Nanobody designs against Baculoviral IAP repeat containing 5a

The target was Baculoviral IAP repeat containing 5a, from Euteleosteomorpha.

Target sequence: MEPFNEEYIKMYFYENRLKTFEGWPFDEDCTCTPENMAKAGFIHTPSENSPDIAMCFFCLKELEGWEPEDDPEKEHKSHSSSCHFISLKKKVEELTVEEFFKLQKERHKFIINKSCNEAITKFEDAAKLRRAEIIKTAMGEE

Starting nanobody, numbered sequentially along the chain: EVQLVESGGGLVQAGGSLRLSCVASGIRRGYQYFAWYRQPPGNERDWVATILRDLAEPADSVKGRFTVSRDNAKNTLYLQMNSLEPEDTATYYCWDIPRNIWGQGTLVTVSS

Computed backbone of the complex, before any changes:
Amino acid sequence: MEPFNEEYIKMYFYENRLKTFEGWPFDEDCTCTPENMAKAGFIHTPSENSPDIAMCFFCLKELEGWEPEDDPEKEHKSHSSSCHFISLKKKVEELTVEEFFKLQKERHKFIINKSCNEAITKFEDAAKLRRAEIIKTAMGEE
Amino acid sequence: EVQLVESGGGLVQAGGSLRLSCVASGIRRGYQYFAWYRQPPGNERDWVATILRDLAEPADSVKGRFTVSRDNAKNTLYLQMNSLEPEDTATYYCWDIPRNIWGQGTLVTVSS
């Protein structure tokens, strides 16, 4: 299964992100409205115990604990400053073909880097445990 | 209110050709980003080709055999399929990606 399945590619578009915010607890009397959340790149990823979990479709940063006065764009930038989507200067619909494919390549690179870093961390953790076992065996013998 | 209707499917001999059409209604203006997908019997949906405005990109598995084109005057997307193989047997769908609208599909059967 590719990391770029149908669910994520359609999420490049505002209207598809907006549709995910059924059951979002904040409405028009707030700054963190479904519209502003979707504009900032978020999709609604609720659980039964956390109705306000949202995740950026691009950088996969997950945020919860939203307050009515929160500005989704500012929150996204502060928690994921390297996200290429939140740094865009124009709407996805206004991108040229080349710009859109470049954006997709940047997301792919980000996901690969994230996966590589997770694998490196797992390797380093396993190496630490193996090193400790070797030392115990060499020093303690039982 | 955009609707997509695929047509042109049918039974064809291996090595033959078919031209599929996807007629879009309700689109006056907007971002033109479409794809062809296919679903072989009993299998998951596979990407076939994408067209963004007038720039087409076929999947590697069909590159050189399938061509995507568009006629803006008719609001019609085409998939020209040449050198068909039995493995190309599937229901073919067009997808309006920004609007997340799929057609109902057209069946293509390639016999040996």

All structures and binding outcomes here came from prediction, and none was measured.

Design 1 made the replacements Leu52Ile and Trp95Met in the starting nanobody, the initial template. The variant was predicted to bind the target worse. In the template, Leu52 of CDR2 lay against target Val97 and Phe100, while Trp95 of CDR3 covered target Glu6, Ile9 and Lys10. The variant had no reliable pose, so its contacts could not show which replacement was responsible. Neither was kept.

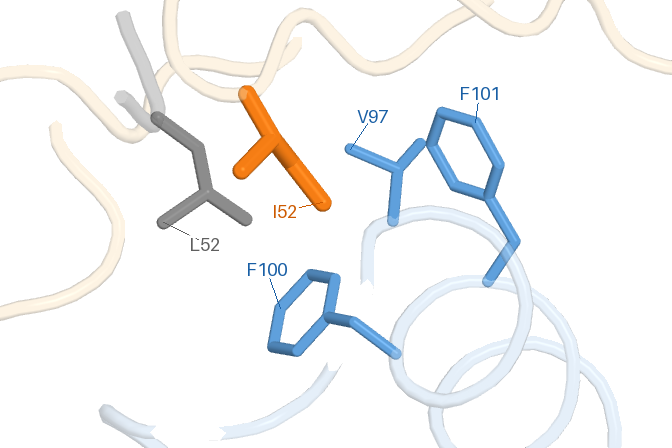
Leu52Ile beside target Val97, Phe100 and Phe101, with the old side chain in gray, the new one in orange and target residues in blue. Each close-up shows one of several predicted models, with close polar atoms joined by dashes; a bond that most other predictions lack is treated as absent in the text.

Design 2 combined Leu55Ile in CDR2 with Ile97Phe in CDR3. Together they lowered the predicted affinity. Binder Leu55 had touched target Val97, and binder Ile97 had rested on target Phe13 while its backbone hydrogen-bonded to target Asn16. A phenyl ring may have been too bulky there, but the variant could not be placed with confidence, and the template stood.

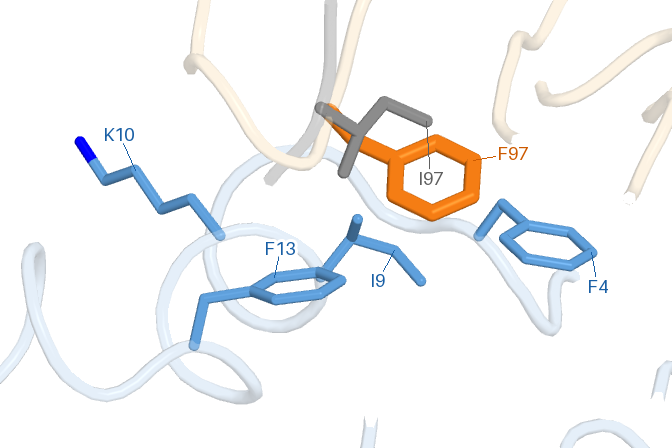
Ile97Phe with target Phe4, Ile9, Lys10 and Phe13.

Design 3 carried Leu52Phe and Arg99Asp, and computed binding went down. The first enlarged a side chain that had met target Val97 and Phe100. The second reversed the charge of a CDR3 residue that had only grazed target Asn16 and Lys19. Without a dependable pose, the effects of size and charge could not be told apart, and both replacements were dropped.

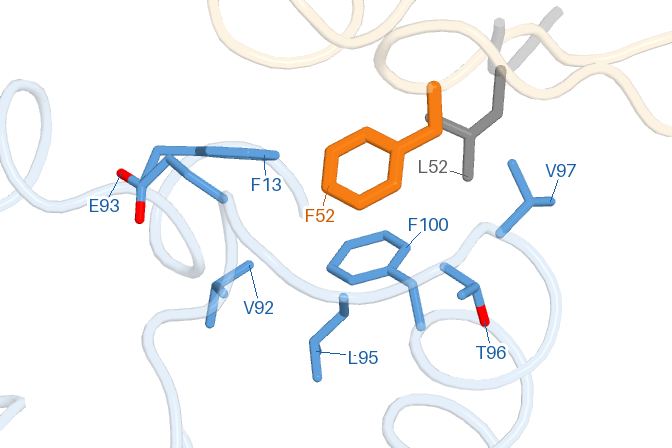
Leu52Phe with target residues including Phe13, Val97 and Phe100.

Design 4 contained Asn100Asp alone. According to the prediction, it bound worse than the template. Binder Asn100, in CDR3, had made only glancing contact with target Lys10 and Asn16. A carboxylate could in principle pair with that lysine, but no convincing complex emerged, and the old contacts did not explain the loss. The template kept its asparagine.

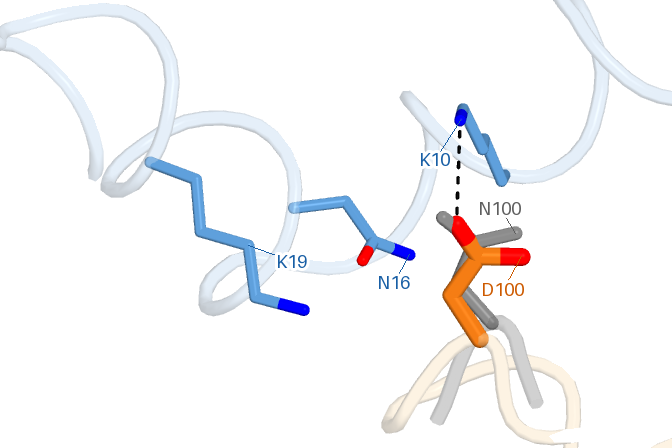
Asn100Asp near target Lys10, Asn16 and Lys19.

Design 5 brought Trp95Tyr and Arg99Gln into CDR3. This variant was expected to bind less well and was set aside. Its position on the target was uncertain. Tyrosine offers less surface than the tryptophan that had spanned target Glu6, Ile9 and Lys10, which was a plausible cost, although removing the peripheral arginine could also have mattered.

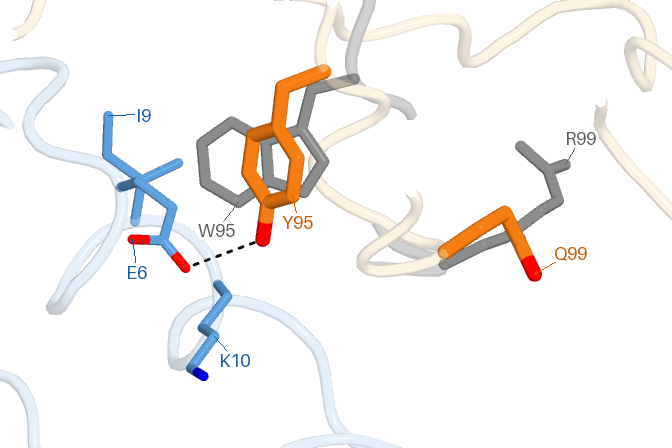
Trp95Tyr and Arg99Gln with target Glu6, Ile9 and Lys10.

Design 6 paired Leu52Arg with Pro98Leu. The pair reduced the modelled affinity and was not kept. Arginine brought a charge to a position facing nonpolar target Val97 and Phe100. Binder Pro98 had leaned on target Phe13 and made a backbone hydrogen bond to target Asn16, so its rigid ring may have helped shape CDR3. No trustworthy pose was available to check either idea.

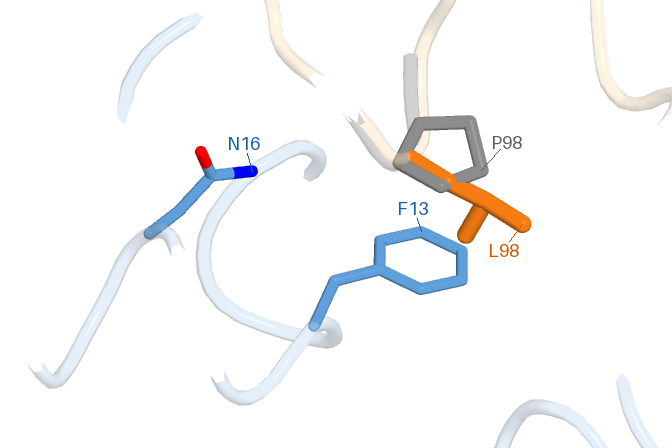
Pro98Leu, laid onto the template's pose, with target Phe13 and Asn16.

Design 7 placed Arg53Asp and Leu55Phe in CDR2, and predicted binding went up. Binder Arg53 had merely brushed target Glu93, Leu95 and Thr96, whereas Asp53 settled against target Val97. Binder Phe55 retained the leucine's contact with that valine and also reached target Phe101. Fuller coverage of this hydrophobic helix face may have helped, though neither replacement was tested alone.

Elsewhere, binder Tyr31 traded target Glu93 for Phe100, binder Tyr33 gained a hydrogen bond to target Gln104, and binder Glu57 met target Phe4. Binder Ile97 lost its contacts with target Phe13 and Asn16. This design became the template.

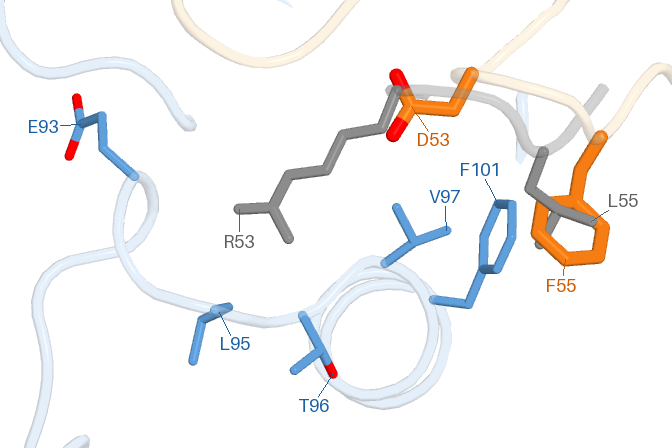
Leu55Phe and Arg53Asp with target Glu93, Leu95, Thr96, Val97 and Phe101.

Design 8 made the single replacement Tyr31Met in CDR1. The prediction had it binding better than the template. The tyrosine had touched target Phe13, Val97 and Phe100 and hydrogen-bonded to the backbone of target Val92 and Leu95. Methionine kept only Phe13, and binder Tyr33 and Glu57 left target Phe4. However, binder Ile97 recovered its packing against target Phe13 and its backbone bond to target Asn16. The flexible methionine may have let CDR3 seat more favorably, outweighing the local losses. Met31 was carried forward.

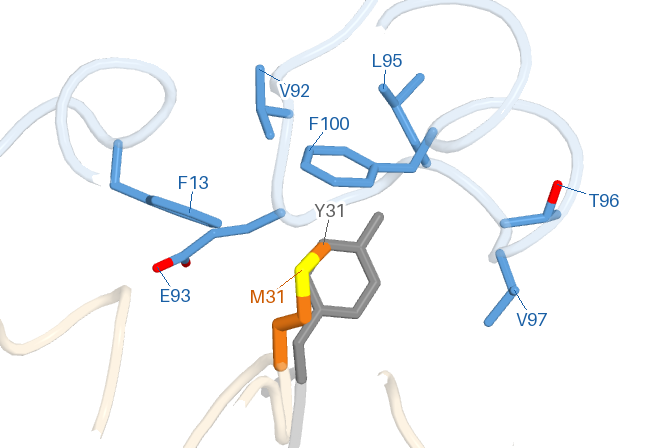
Tyr31Met with target residues including Phe13, Val92, Leu95, Val97 and Phe100.

Design 9 combined Leu52Ile, Phe55Leu, Ile97Val and Pro98Ile. The variant was predicted to bind far worse. In the template, binder Leu52 had contacted target Val97, Phe100 and Phe101, with binder Phe55 also on Phe101. Binder Ile97 and Pro98 had together engaged target Ile9, Lys10, Phe13 and Asn16. All four replacements stayed hydrophobic, which suggested that shape mattered too, but no firm pose showed how. The template was unchanged.

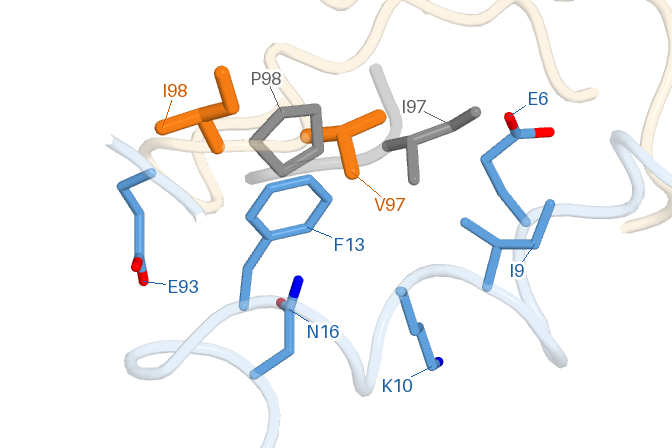
Ile97Val and Pro98Ile with target residues including Ile9, Lys10, Phe13 and Asn16.

Design 10 carried Leu52Asp and Trp95Tyr. These sharply lowered the computed affinity and were discarded. Burying an aspartate against target Val97, Phe100 and Phe101 would strip water from a charge without supplying a partner, and tyrosine would shrink the ring lying on target Ile9 and Lys10. Both explanations remained inferences, since the binding geometry was unresolved.

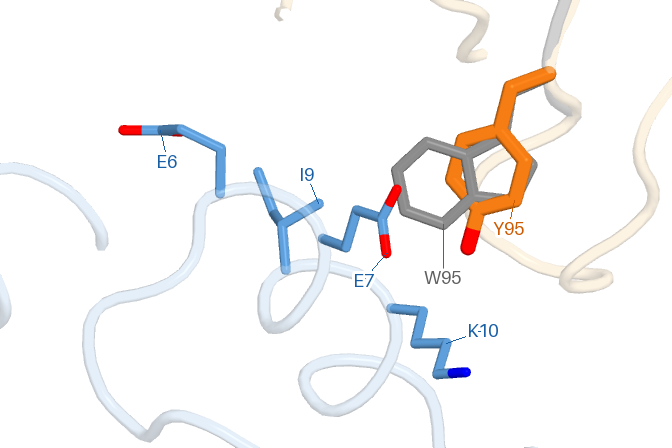
Trp95Tyr, superimposed on the template's pose, with target Glu6, Glu7, Ile9 and Lys10.

Design 11 introduced Leu52His, Phe55Glu, Trp95Met and Pro98Glu, and modelled binding fell steeply. Polar or charged groups replaced the binder's nonpolar contacts with target Val97, Phe100, Phe101 and Phe13, and the indole over target Ile9 and Lys10 was gone. Lost hydrophobic packing was a likely cause, but with no credible pose the damage could not be assigned to one position. None of the four was retained.

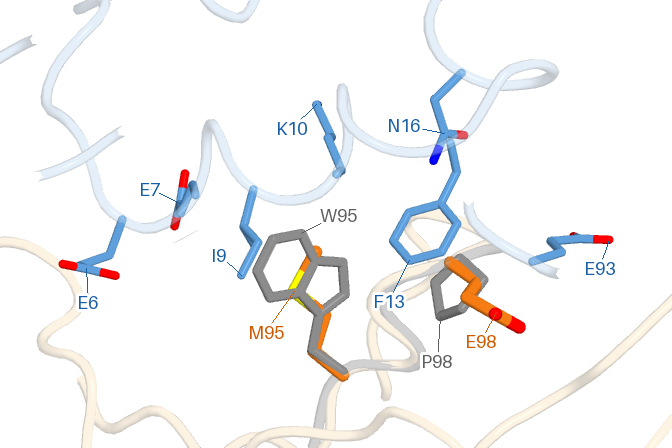
Trp95Met and Pro98Glu, laid onto the template's pose, with target residues including Glu6, Ile9, Lys10, Phe13 and Asn16.

Design 12 made Leu52Ile by itself. According to the prediction, it bound about as well as the template. Isoleucine met the same target Val97, Phe100 and Phe101 as leucine. Binder Met31 gained contact with target Leu95 and a backbone-to-backbone hydrogen bond with target Glu93, while binder Tyr33 lost its bond to target Gln104. This tolerance suggested that the loss in design 9 had involved the other replacements. The template retained Leu52.

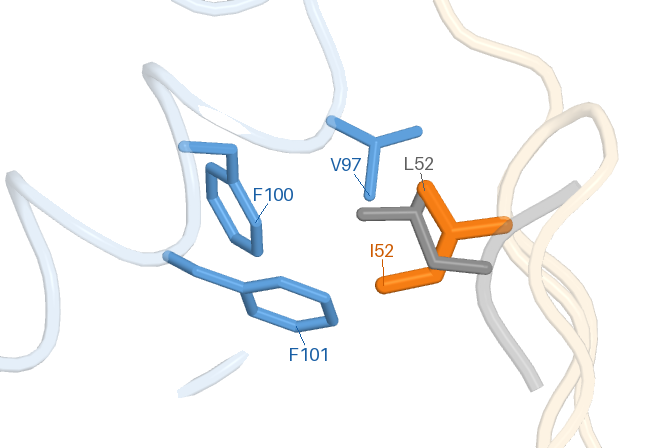
Leu52Ile with target Val97, Phe100 and Phe101.

Design 13 paired Ile97Val with Pro98Val. The variant was expected to bind worse. The shorter binder Val97 held on to target Phe13 and Asn16 but no longer reached target Ile9 and Lys10. Binder Val98 still touched Phe13 but lacked the proline's backbone bond to Asn16. The pose shifted: binder Trp95 left target Ile9, binder Tyr33 exchanged its bond to target Gln104 for contact with target Phe4, and binder Met31 picked up target Glu93 and Leu95. The gains apparently did not offset a looser CDR3, and the template stood.

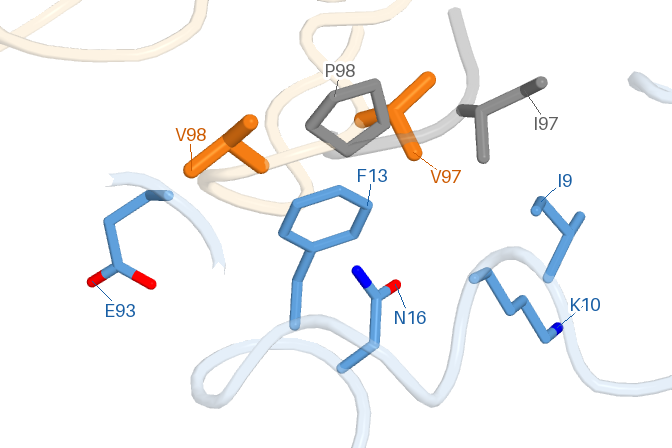
Ile97Val and Pro98Val with target Ile9, Lys10, Phe13, Asn16 and Glu93.

Design 14 made Thr50Arg in CDR2 and Asn100Asp in CDR3, and predicted binding rose. Binder Thr50 had had no consistent partner, whereas the long Arg50 side chain lay against target Phe4 and Phe101. Binder Asp100 turned a marginal contact with target Lys10 into close packing and a salt bridge. The bond from binder Tyr33 to target Gln104 was lost. Since Asn100Asp alone had been unfavorable in design 4, any benefit from it seemed to depend on the surrounding sequence. Both replacements entered the template.

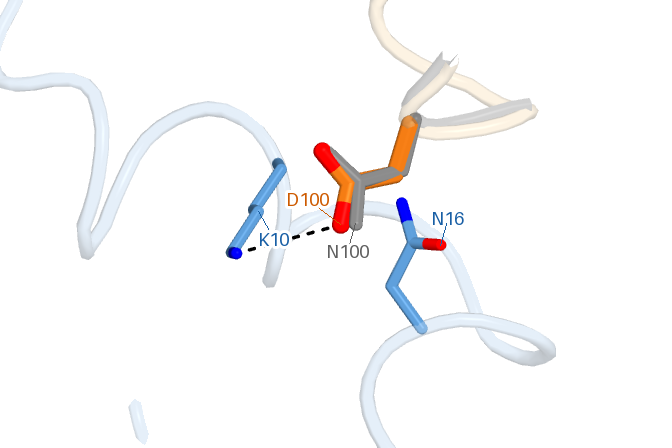
Asn100Asp with target Lys10 and Asn16.

Design 15 combined Arg50Thr with Glu57Met in CDR2. The prediction put its binding about level with the template's. Binder Thr50 touched target Phe4 but did not reach Phe101, and binder Met57 joined it on Phe4, where the template's glutamate had made no lasting contact. Arginine was therefore dispensable here, perhaps because methionine made up for it. The template kept Arg50 and Glu57.

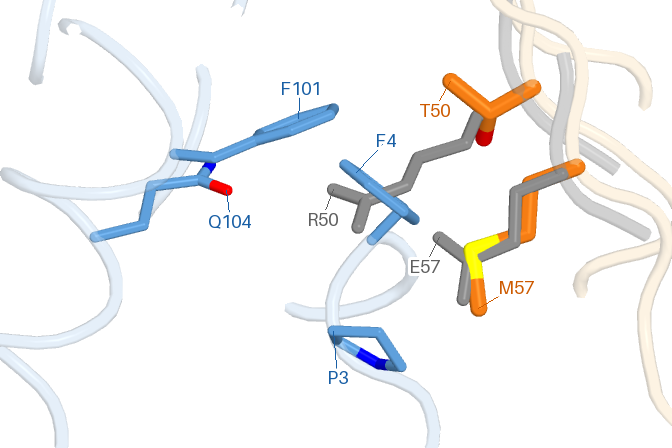
Arg50Thr and Glu57Met with target Pro3, Phe4, Phe101 and Gln104.

Design 16 carried Phe55Trp and Trp95Lys. Together they greatly reduced the predicted affinity. Binder Phe55 had rested on target Phe101, and binder Trp95 on target Glu6, Ile9 and Lys10. Lysine removed a broad ring and could have been repelled by target Lys10, while tryptophan may have crowded position 55. The variant could not be positioned reliably, so the cause stayed open, and it was dropped.

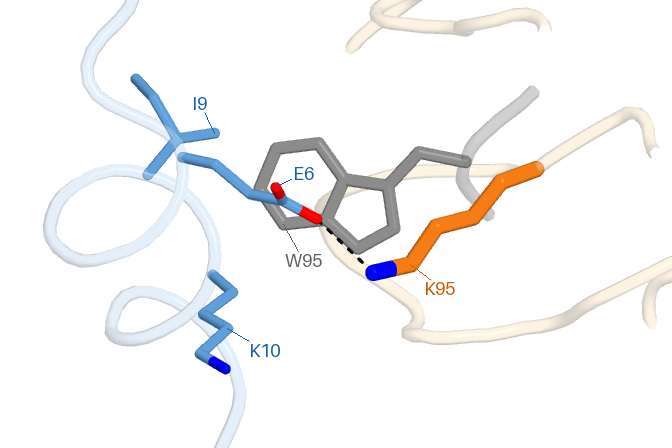
Trp95Lys with target Glu6, Ile9 and Lys10.

Design 17 combined Met31Tyr, Tyr33Leu, Arg50Thr and Glu57Met. The variant was predicted to bind better. Binder Tyr31 kept the methionine's contacts with target Phe13 and Phe100, added target Glu93 and Leu95, and hydrogen-bonded to the Leu95 backbone. Binder Leu33 stayed on target Phe13 and Phe100 but gave up Ile9. Binder position 50 again lost target Phe101, with Thr50 and Met57 both on target Phe4. In the framework, binder Trp47 gained target Glu2 and Asn5, and binder Asp60 gained a backbone hydrogen bond to Glu2. Binder Trp95 lost target Glu6.

The replacements at 50 and 57 had been neutral in design 15, which pointed to the CDR1 pair, alone or in concert with them. Tyrosine at 31 had earlier fared worse than methinine's flexible chain, so the smaller neighbor at 33 may have given its ring room. All four replacements were kept.

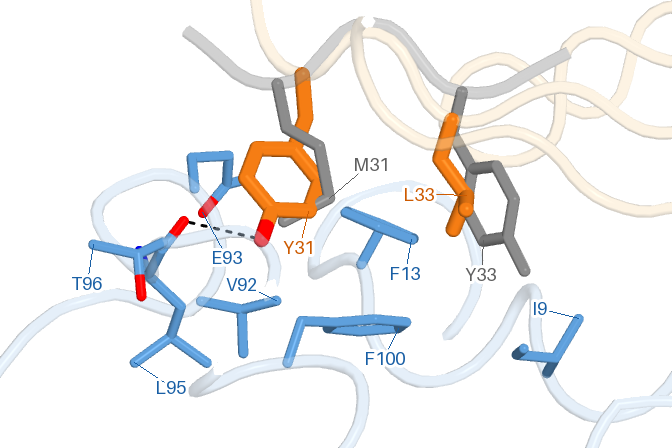
Met31Tyr and Tyr33Leu with target residues including Ile9, Phe13, Glu93, Leu95 and Phe100.

Design 17 was the best overall, with a confidently modelled interface and far better predicted binding than the starting nanobody. Its net replacements were Tyr33Leu, Arg53Asp, Leu55Phe, Glu57Met and Asn100Asp.

Final sequence: EVQLVESGGGLVQAGGSLRLSCVASGIRRGYQLFAWYRQPPGNERDWVATILDDFAMPADSVKGRFTVSRDNAKNTLYLQMNSLEPEDTATYYCWDIPRDIWGQGTLVTVSS

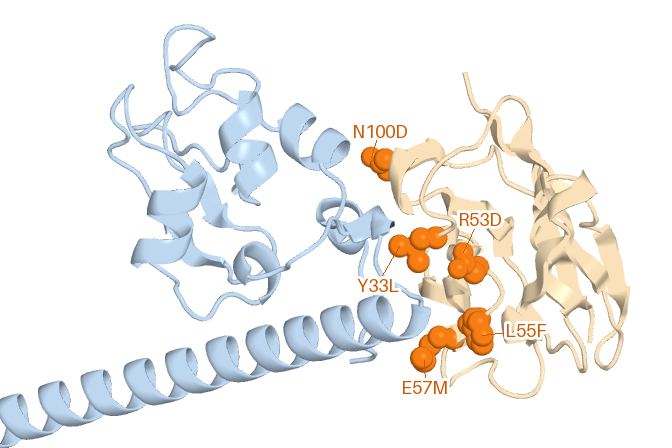
The whole final complex, with the target in pale blue, the binder in pale orange and side chains that differ from the start as orange spheres.

For this target, the predictions favored closely fitted, largely nonpolar coverage of target Phe13, Val97, Phe100 and Phe101. The binder supplied it with Tyr31 beside Leu33, leucine or isoleucine at 52, and Phe55 accompanied by Asp53. Binder Trp47, Thr50 and Met57 extended the interface over target Phe4. In CDR3, they favored the broad ring of Trp95 over target Ile9 and Lys10, and Ile97 and Pro98 against target Phe13 with their backbones bonded to target Asn16. Binder Asp100 could pair with target Lys10, though it was favored only alongside other replacements.

The predictions disfavored designs that put a charged, polar or aromatic residue at binder position 52, replaced Trp95, or altered Ile97 or Pro98, even with other hydrophobic residues. Those changes always came in combinations, so the warning was firmer for the group than for any single replacement.